# Changing a minibinder against TsaB

The surface this binder covers on bacterial TsaB, a subunit of the tRNA threonylcarbamoyltransferase complex, combines exposed helix faces with a loop near the end of the chain. The binder has 89 residues and lies across it using two helices. All structures and binding outcomes here are computed, not measured.

Target: MILAIETSDIWLSVAFWDETKRKTLLEQNLELPAQHATLLASVVKNGQEFVRQTIKKALAFEEKISAVAVAVGPGSFTGLRIGLSFVQGFCFAHEIPVVGISNHQVLATQMKPCDQKMFTIIDARREEVYLAQIDFDAEGFPEIEEHSIVLKEKLPEVIPAGSLLVKPEFHELDSEIVRNLRVKGVTLHSKGQYNARLLAELGWQKIRKFGPDDLKELEPMYIRPFAGVL

Starting binder: MSKKEKKKKFKEMRKRNKADMKEYEEMEASIRGNLKWIIEDVIEDSGDPDDPKLQKKIKQLREDTNDLIKELRKMLDEAFKAREEAILS

Modelled complex:
Amino acid sequence: MILAIETSDIWLSVAFWDETKRKTLLEQNLELPAQHATLLASVVKNGQEFVRQTIKKALAFEEKISAVAVAVGPGSFTGLRIGLSFVQGFCFAHEIPVVGISNHQVLATQMKPCDQKMFTIIDARREEVYLAQIDFDAEGFPEIEEHSIVLKEKLPEVIPAGSLLVKPEFHELDSEIVRNLRVKGVTLHSKGQYNARLLAELGWQKIRKFGPDDLKELEPMYIRPFAGVL
Amino acid sequence: MSKKEKKKKFKEMRKRNKADMKEYEEMEASIRGNLKWIIEDVIEDSGDPDDPKLQKKIKQLREDTNDLIKELRKMLDEAFKAREEAILS
Repeated sequence: MILAIETSDIWLSVAFWDETKRKTLLEQNLELPAQHATLLASVVKNGQEFVRQTIKKALAFEEKISAVAVAVGPGSFTGLRIGLSFVQGFCFAHEIPVVGISNHQVLATQMKPCDQKMFTIIDARREEVYLAQIDFDAEGFPEIEEHSIVLKEKLPEVIPAGSLLVKPEFHELDSEIVRNLRVKGVTLHSKGQYNARLLAELGWQKIRKFGPDDLKELEPMYIRPFAGVL
Repeated sequence: MSKKEKKKKFKEMRKRNKADMKEYEEMEASIRGNLKWIIEDVIEDSGDPDDPKLQKKIKQLREDTNDLIKELRKMLDEAFKAREEAILS
């Protein structure tokens, strides 16, 4: 099974995913302000226990974790470092392959692949967003072609006319910015939280196509440690 | 920038630095707590805490964690220095 871990926003999401049947065995979602990432080890242990004692006999699956998929962001610096350090340590200790997935890819996979240019935005501090251009490959896997940090007010200037723009529903855009995007023919889509089950499926696809990531070189995407310079 | 404006910016900087130090300390505590759990888990799985191969892994885990905490502290100190330099320039 694949273990998926998401700690990049206000949610702790952990999933145990059956790669043989391509279905979620268990997903645990917690919204615990300021402490969600500190519970990561307990949530993983409790989930493994539940899968072992309750699910394994009902499902013909291998209990062993074959890979870990981890959210690399962009998002909360503190949450990402805690989650990534846990995954790096856990995978090193147990000799388990790792794969990193961007939250841009988790947003994009909630969309149908199409011929229109697709962009994803994720809120960043100080009236900025993390921006990515998404291209789907022949199998429908969302790849990041380009990424940057831009001011929210500049979005109508940088997003090409007629594009699709995808954001989390829990991140807000000012109504003026939304209006300016619509005038330019940009279609805005709002999608749900970064569910670890989506991360698990993306991680499974990525490992099949490219193999696992190098555990020692796995890094958070777009680090903004300690809010930058004044 | 006037002397009064610089003094105000230093006060804001010190407040921000204090908040970031607290966040760093909480992050370090969480990372070290996770390390403790991982070590306990891998020992339980092996059943032999004295296994030399296992002890080598545990040593590497501790070293890697210490290196990460040092890197994160360096990032914090660099942010503090950059904020001060921006006011003084």

The target's helices present F77, I82, F86, F90, F92 and H94, and its loop presents F226 and L230. Every change is made in the binder. Each mutant is compared with the current lead, initially the starting design.

## D20I

What does isoleucine do in place of this helix 1 aspartate?

Result: The mutant is predicted to bind more weakly. Binder D20 rests against target F226, whereas I20, in a different pose, only grazes target F92. A greasier side chain beside an aromatic ring evidently does not guarantee a better fit.

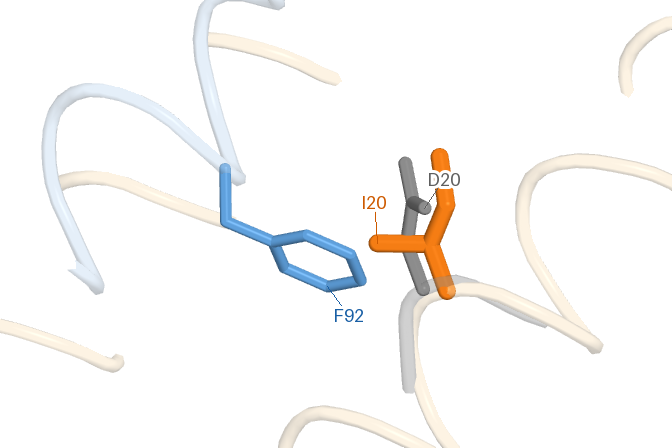
D20I near target F92, with the old binder laid onto the new pose; old side chains are gray, new ones orange and target residues blue. Throughout, dashed lines are the polar contacts of just the one model drawn; some don't hold up in repeat predictions, and the text doesn't count them.

## E26D/W37F/E84Y

How does the binder respond to a shorter acid and two aromatic changes?

Result: Predicted binding is much tighter, and this mutant becomes the current lead. Binder positions 26 and 84 make no lasting target contact before or after. On helix 1, F37 keeps the tryptophan's contacts with target A41, K45 and F86 but loses F90. The smaller ring may fit this patch more easily, though its contribution is not isolated.

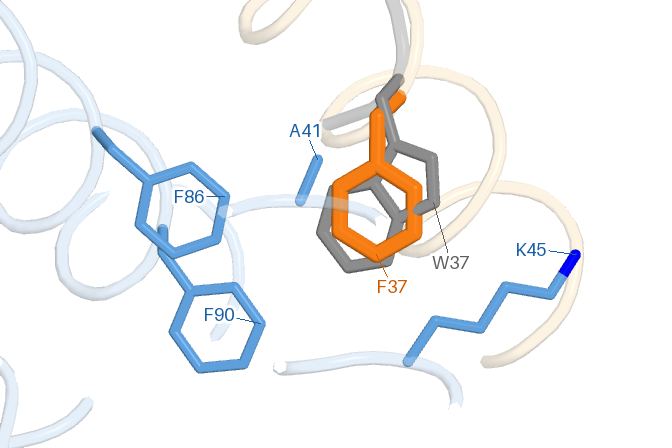
W37F with target A41, K45, F86 and F90.

## K57H

What follows when histidine replaces this helix 2 lysine?

Result: The mutant is predicted to bind much more weakly. Binder K57 lies against target F92, hydrogen-bonds to the A93 backbone and forms a salt bridge with E95. Histidine, shorter and mostly uncharged, probably cannot do all three jobs. The mutant has no reliable pose, so its contacts are unknown.

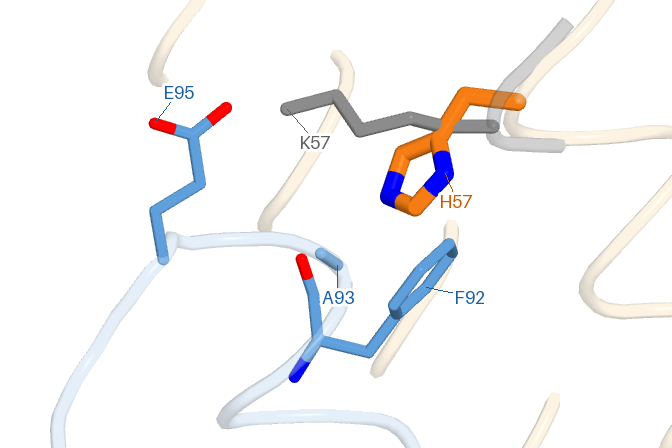
K57H with target F92, A93 and E95, the mutant laid onto the earlier design's pose.

## E23M/D45E/L61Y/L68A

What comes of changing two residues on each helix?

Result: Much weaker binding is predicted. Binder M23 trades a hydrogen bond to target T78 for packing against F77 and F226, while binder E45 gains a hydrogen bond to target H94. Binder Y61 meets target G89 and F92 as leucine did, and binder A68 loses faint contacts with target R81 and S85. Tyrosine may crowd the helix face, or alanine may leave a gap, but neither is tested alone.

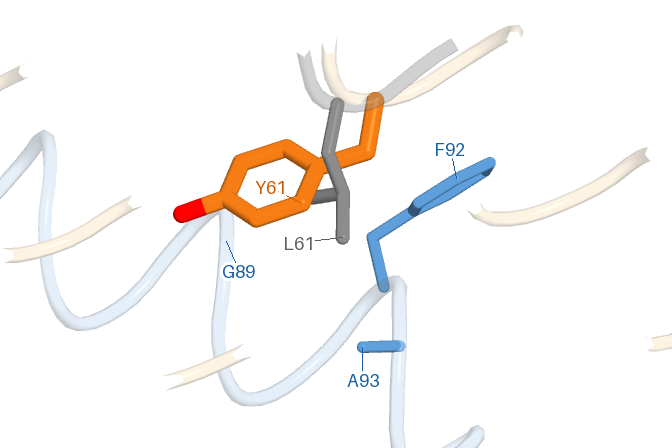
L61Y with target G89, F92 and A93.

## E23K/N34D/I38R/L76I

How do three charge changes and a leucine isomer fare?

Result: This mutant is predicted to bind far more weakly, and its pose shifts. Binder I38 sits on target F86, G89 and F90, a nonpolar patch likely ill-suited to arginine, and R38 ends up at target F77. Binder D34 leaves target F86 to pair with R81. Binder positions 23 and 76 move from target T78 and F226, respectively, toward F92.

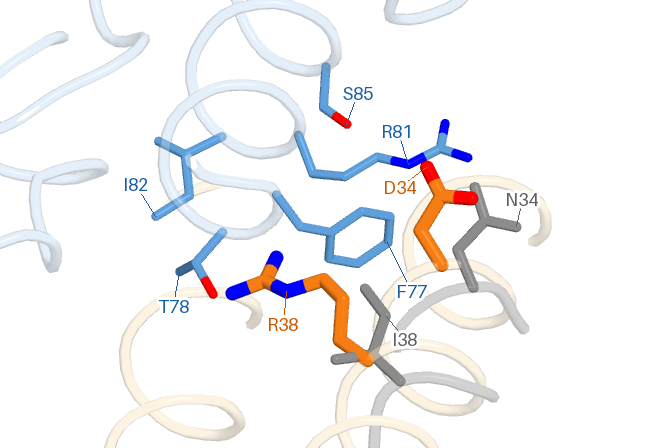
I38R and N34D with target F77, T78, R81, I82 and S85, the old binder laid onto the new pose.

## D20M

What does a flexible methionine do at position 20?

Result: Predicted binding is much weaker. As with isoleucine, the pose changes, and the residue leaves target F226 for F92. Both branched and unbranched replacements do this, suggesting that aspartate itself helps set the orientation, although its contacts do not reveal how.

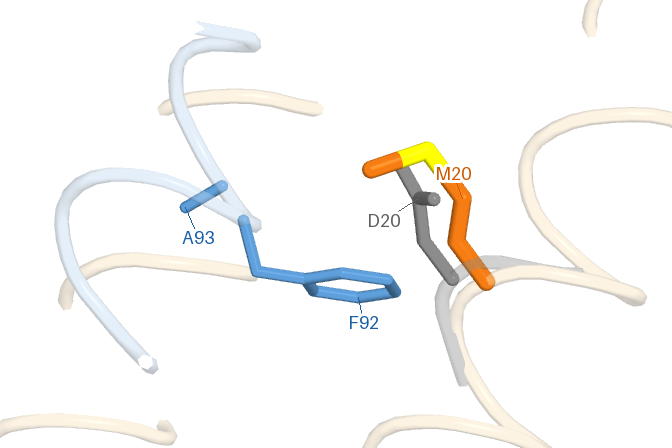
D20M with target F92 and A93, the old binder laid onto the new pose.

## E28R/V42A/Y84R

What is the effect of two arginines and a smaller helix 1 residue?

Result: The mutant is predicted to bind about as tightly as the current lead, which stays. Binder positions 28 and 84 remain without steady target contacts. Binder A42 only brushes target A93 and H94, where valine packs. That loss may be cheap, or offset by a new hydrogen bond from binder D26 to target Q35.

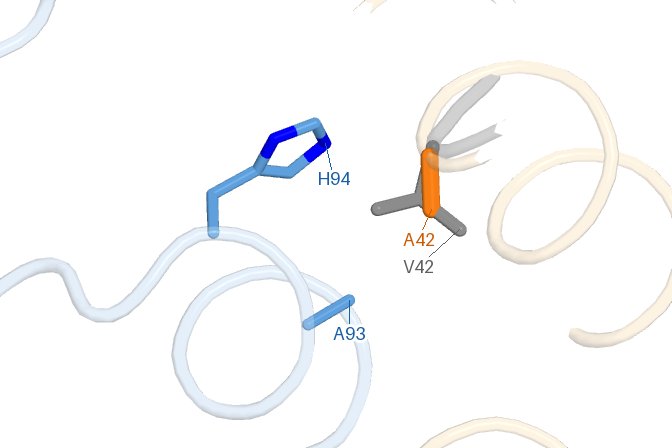
V42A with target A93 and H94.

## E23D/M27L/A86E

What happens with two shorter side chains on helix 1 and an added acid on helix 2?

Result: Predicted binding is essentially unchanged, so the current lead stands. Binder D23 loses the hydrogen bond to target T78. Binder L27 keeps target T78 and I82 but drops F77 and R81, and binder E86 gives up a faint contact with target L230. These lost contacts appear dispensable, at least in this combination.

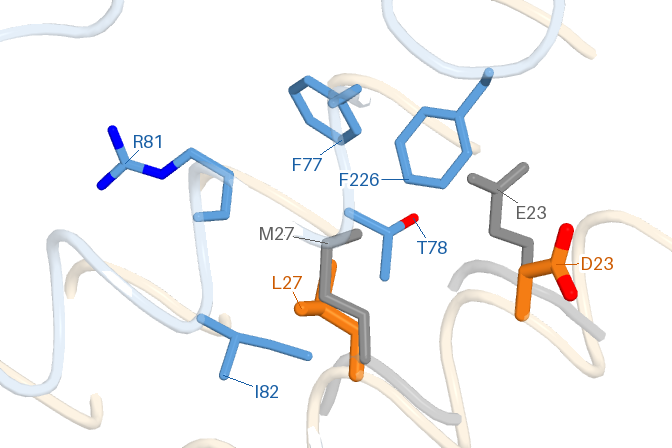
M27L and E23D with target F77, T78, R81, I82 and F226.

## D41S

How does serine compare with aspartate here on helix 1?

Result: The mutant is predicted to bind more tightly and becomes the current lead. Binder S41 still hydrogen-bonds to target H94, while binder M27 gains contact with target F226 and binder F37 with target F90. A small, neutral hydroxyl plausibly keeps the bond without the cost of burying a charge, letting the helix settle.

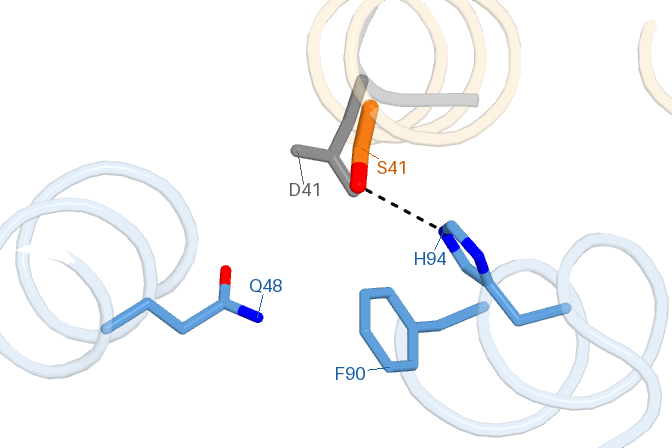
D41S with target Q48, F90 and H94.

## M13I/I31V/N34D/L76V

What do three branched replacements and an aspartate do together?

Result: Binding is predicted to be far weaker, in a different pose. Binder position 13 has no steady contact either way. Binder V31 leaves target I82 and grazes S85, while binder V76 leaves target F226 and grazes A93. Binder D34 again pairs with target R81. That attraction may favor the shifted pose, but both N34D mutants also alter binder L76.

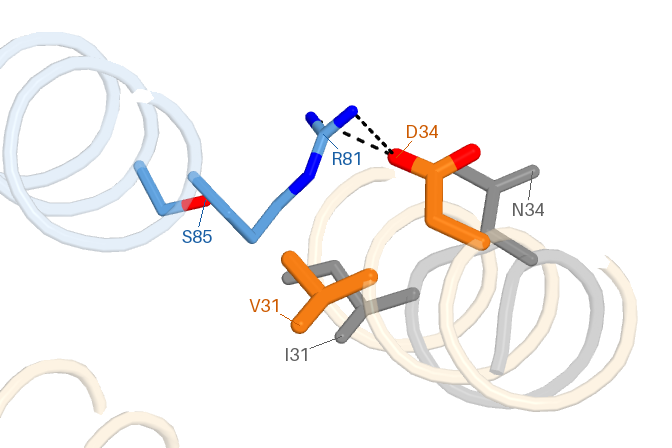
N34D and I31V with target R81 and S85, the old binder laid onto the new pose.

## I87L

Does side-chain branching matter at the end of helix 2?

Result: Predicted binding barely moves, and the current lead is kept. Neither residue touches the target steadily, which probably explains the tolerance, even though binder A79 loses contact with target F226.

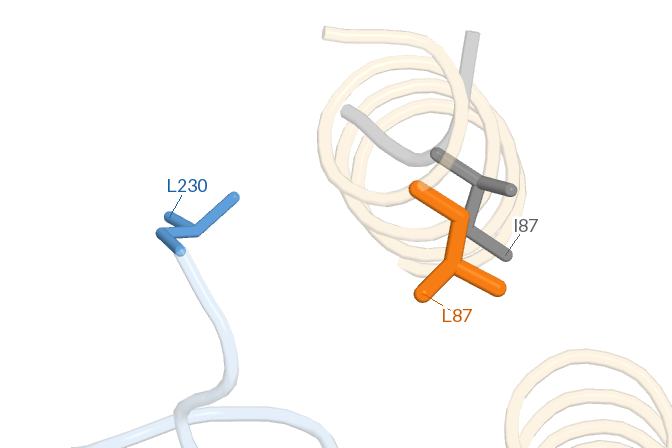
I87L with target L230.

## E23S/S30Y/N34H/L72I

How do two new rings fare alongside serine and isoleucine?

Result: The mutant is predicted to bind much more weakly. Binder S23 keeps the hydrogen bond to target T78. Binder Y30 adds target A37 and T38 to its I82 contact, and binder H34 keeps target F86 while adding L40 and a hydrogen bond to the A37 backbone. Binder I72 keeps target F77 and gains F226, but binder M27 and A79 both lose F226. The rings may wedge the surfaces apart despite their extra contacts.

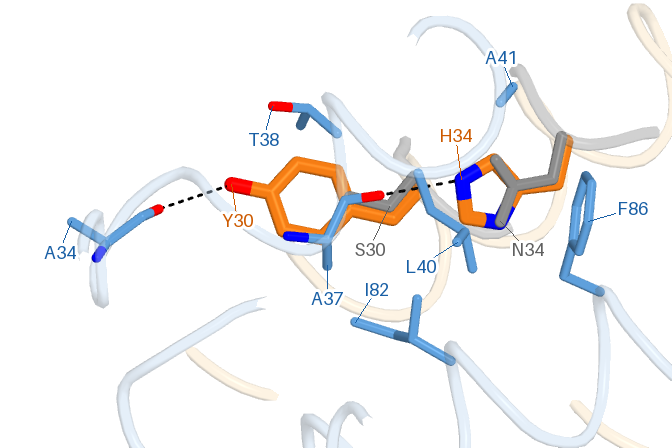
N34H and S30Y with target A34, A37, T38, L40, A41, I82 and F86.

## D20S/Y24R/K53R/R83K

What follows from a serine and three changes to basic residues?

Result: Far weaker binding is predicted, with an altered pose. Binder D20 and Y24 pack against target F226, and binder R83 hydrogen-bonds to its backbone. Afterward, S20 has no steady partner, R24 brushes target F92 and K83 pairs with target E95. Binder position 53 stays out of contact. Losing this grip on the loop is a likely cause.

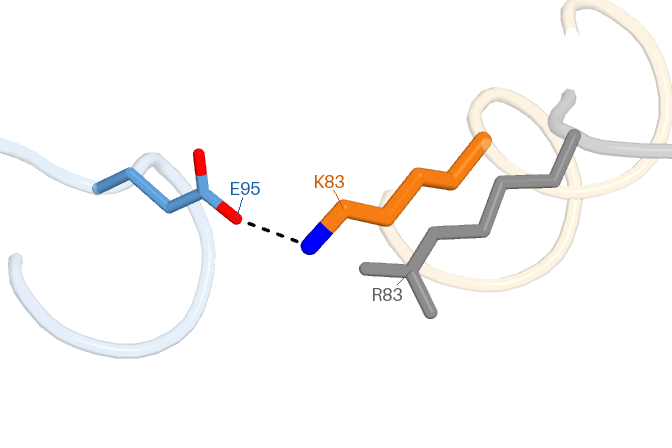
R83K with target E95, the old binder laid onto the new pose.

## D20S/V42P/D45H/Q60A

How does a set that puts proline in helix 1 behave?

Result: This mutant is expected to bind much more weakly. The pose changes and all four positions lose their target partners: F226 for position 20, A93 and H94 for 42, H94 for 45, and F92 for 60. Proline may distort the helix, but every mutant replacing binder D20 shifts pose, so the cause is unresolved.

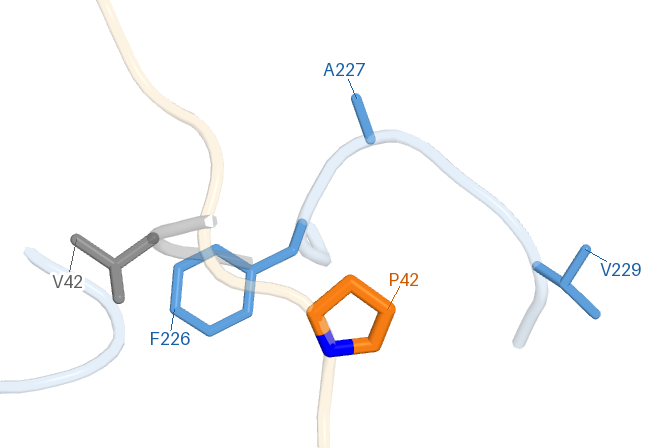
V42P with target F226, A227 and V229, the old binder laid onto the new pose.

## R16Q/S30T/K36E/D45A

What do these four changes along helix 1 do?

Result: Tighter binding is predicted, making this the current lead. Binder R16 sits near the like charges of target R125 and R126, whereas neutral Q16 packs against target A227 and L230. Binder T30 keeps target I82 and adds T38. Binder position 36 has no steady contact either way, and binder A45 merely brushes target H94, where aspartate packs. Relieved repulsion and threonine's extra methyl may both help, though neither is isolated.

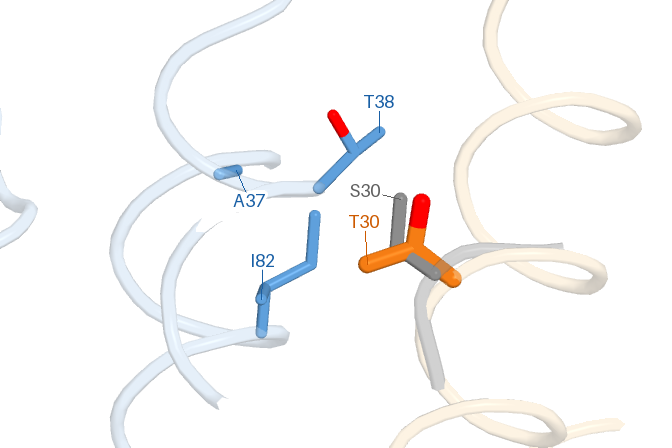
S30T with target A37, T38 and I82.

## The final design

The best design carries E26D/W37F/E84Y, D41S and R16Q/S30T/K36E/D45A. It is predicted to bind much more tightly than the start, with a confidently modelled interface.

Final binder: MSKKEKKKKFKEMRKQNKADMKEYEDMEATIRGNLEFIIESVIEASGDPDDPKLQKKIKQLREDTNDLIKELRKMLDEAFKARYEAILS

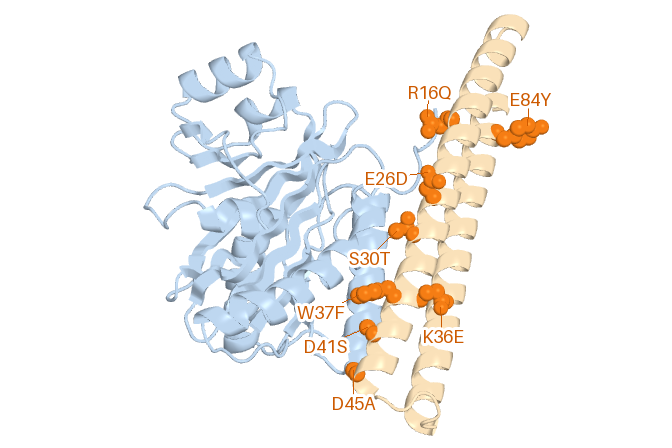
The final complex, with the target pale blue, the binder pale orange and side chains that differ from the start as orange spheres.

## What this target wants

The predictions favor nonpolar packing along the target's helices: binder M27 or leucine against target I82, binder F37 and I38 around target F86, binder L61 against target G89 and F92, and binder L72 against target F77. At the target's F226 loop, they favor keeping binder D20, Y24, L76 and R83.

Among polar residues, single changes support lysine at binder position 57, beside target E95, and serine at binder position 41, beside target H94. Combined changes point, less firmly, to neutral glutamine at binder position 16 and compact threonine at 30.

The predictions argue against hydrophobic replacements for binder D20 and histidine at 57. With less certainty, they also disfavor rings at binder positions 30 and 34, aspartate at 34, arginine at 38 and proline at 42.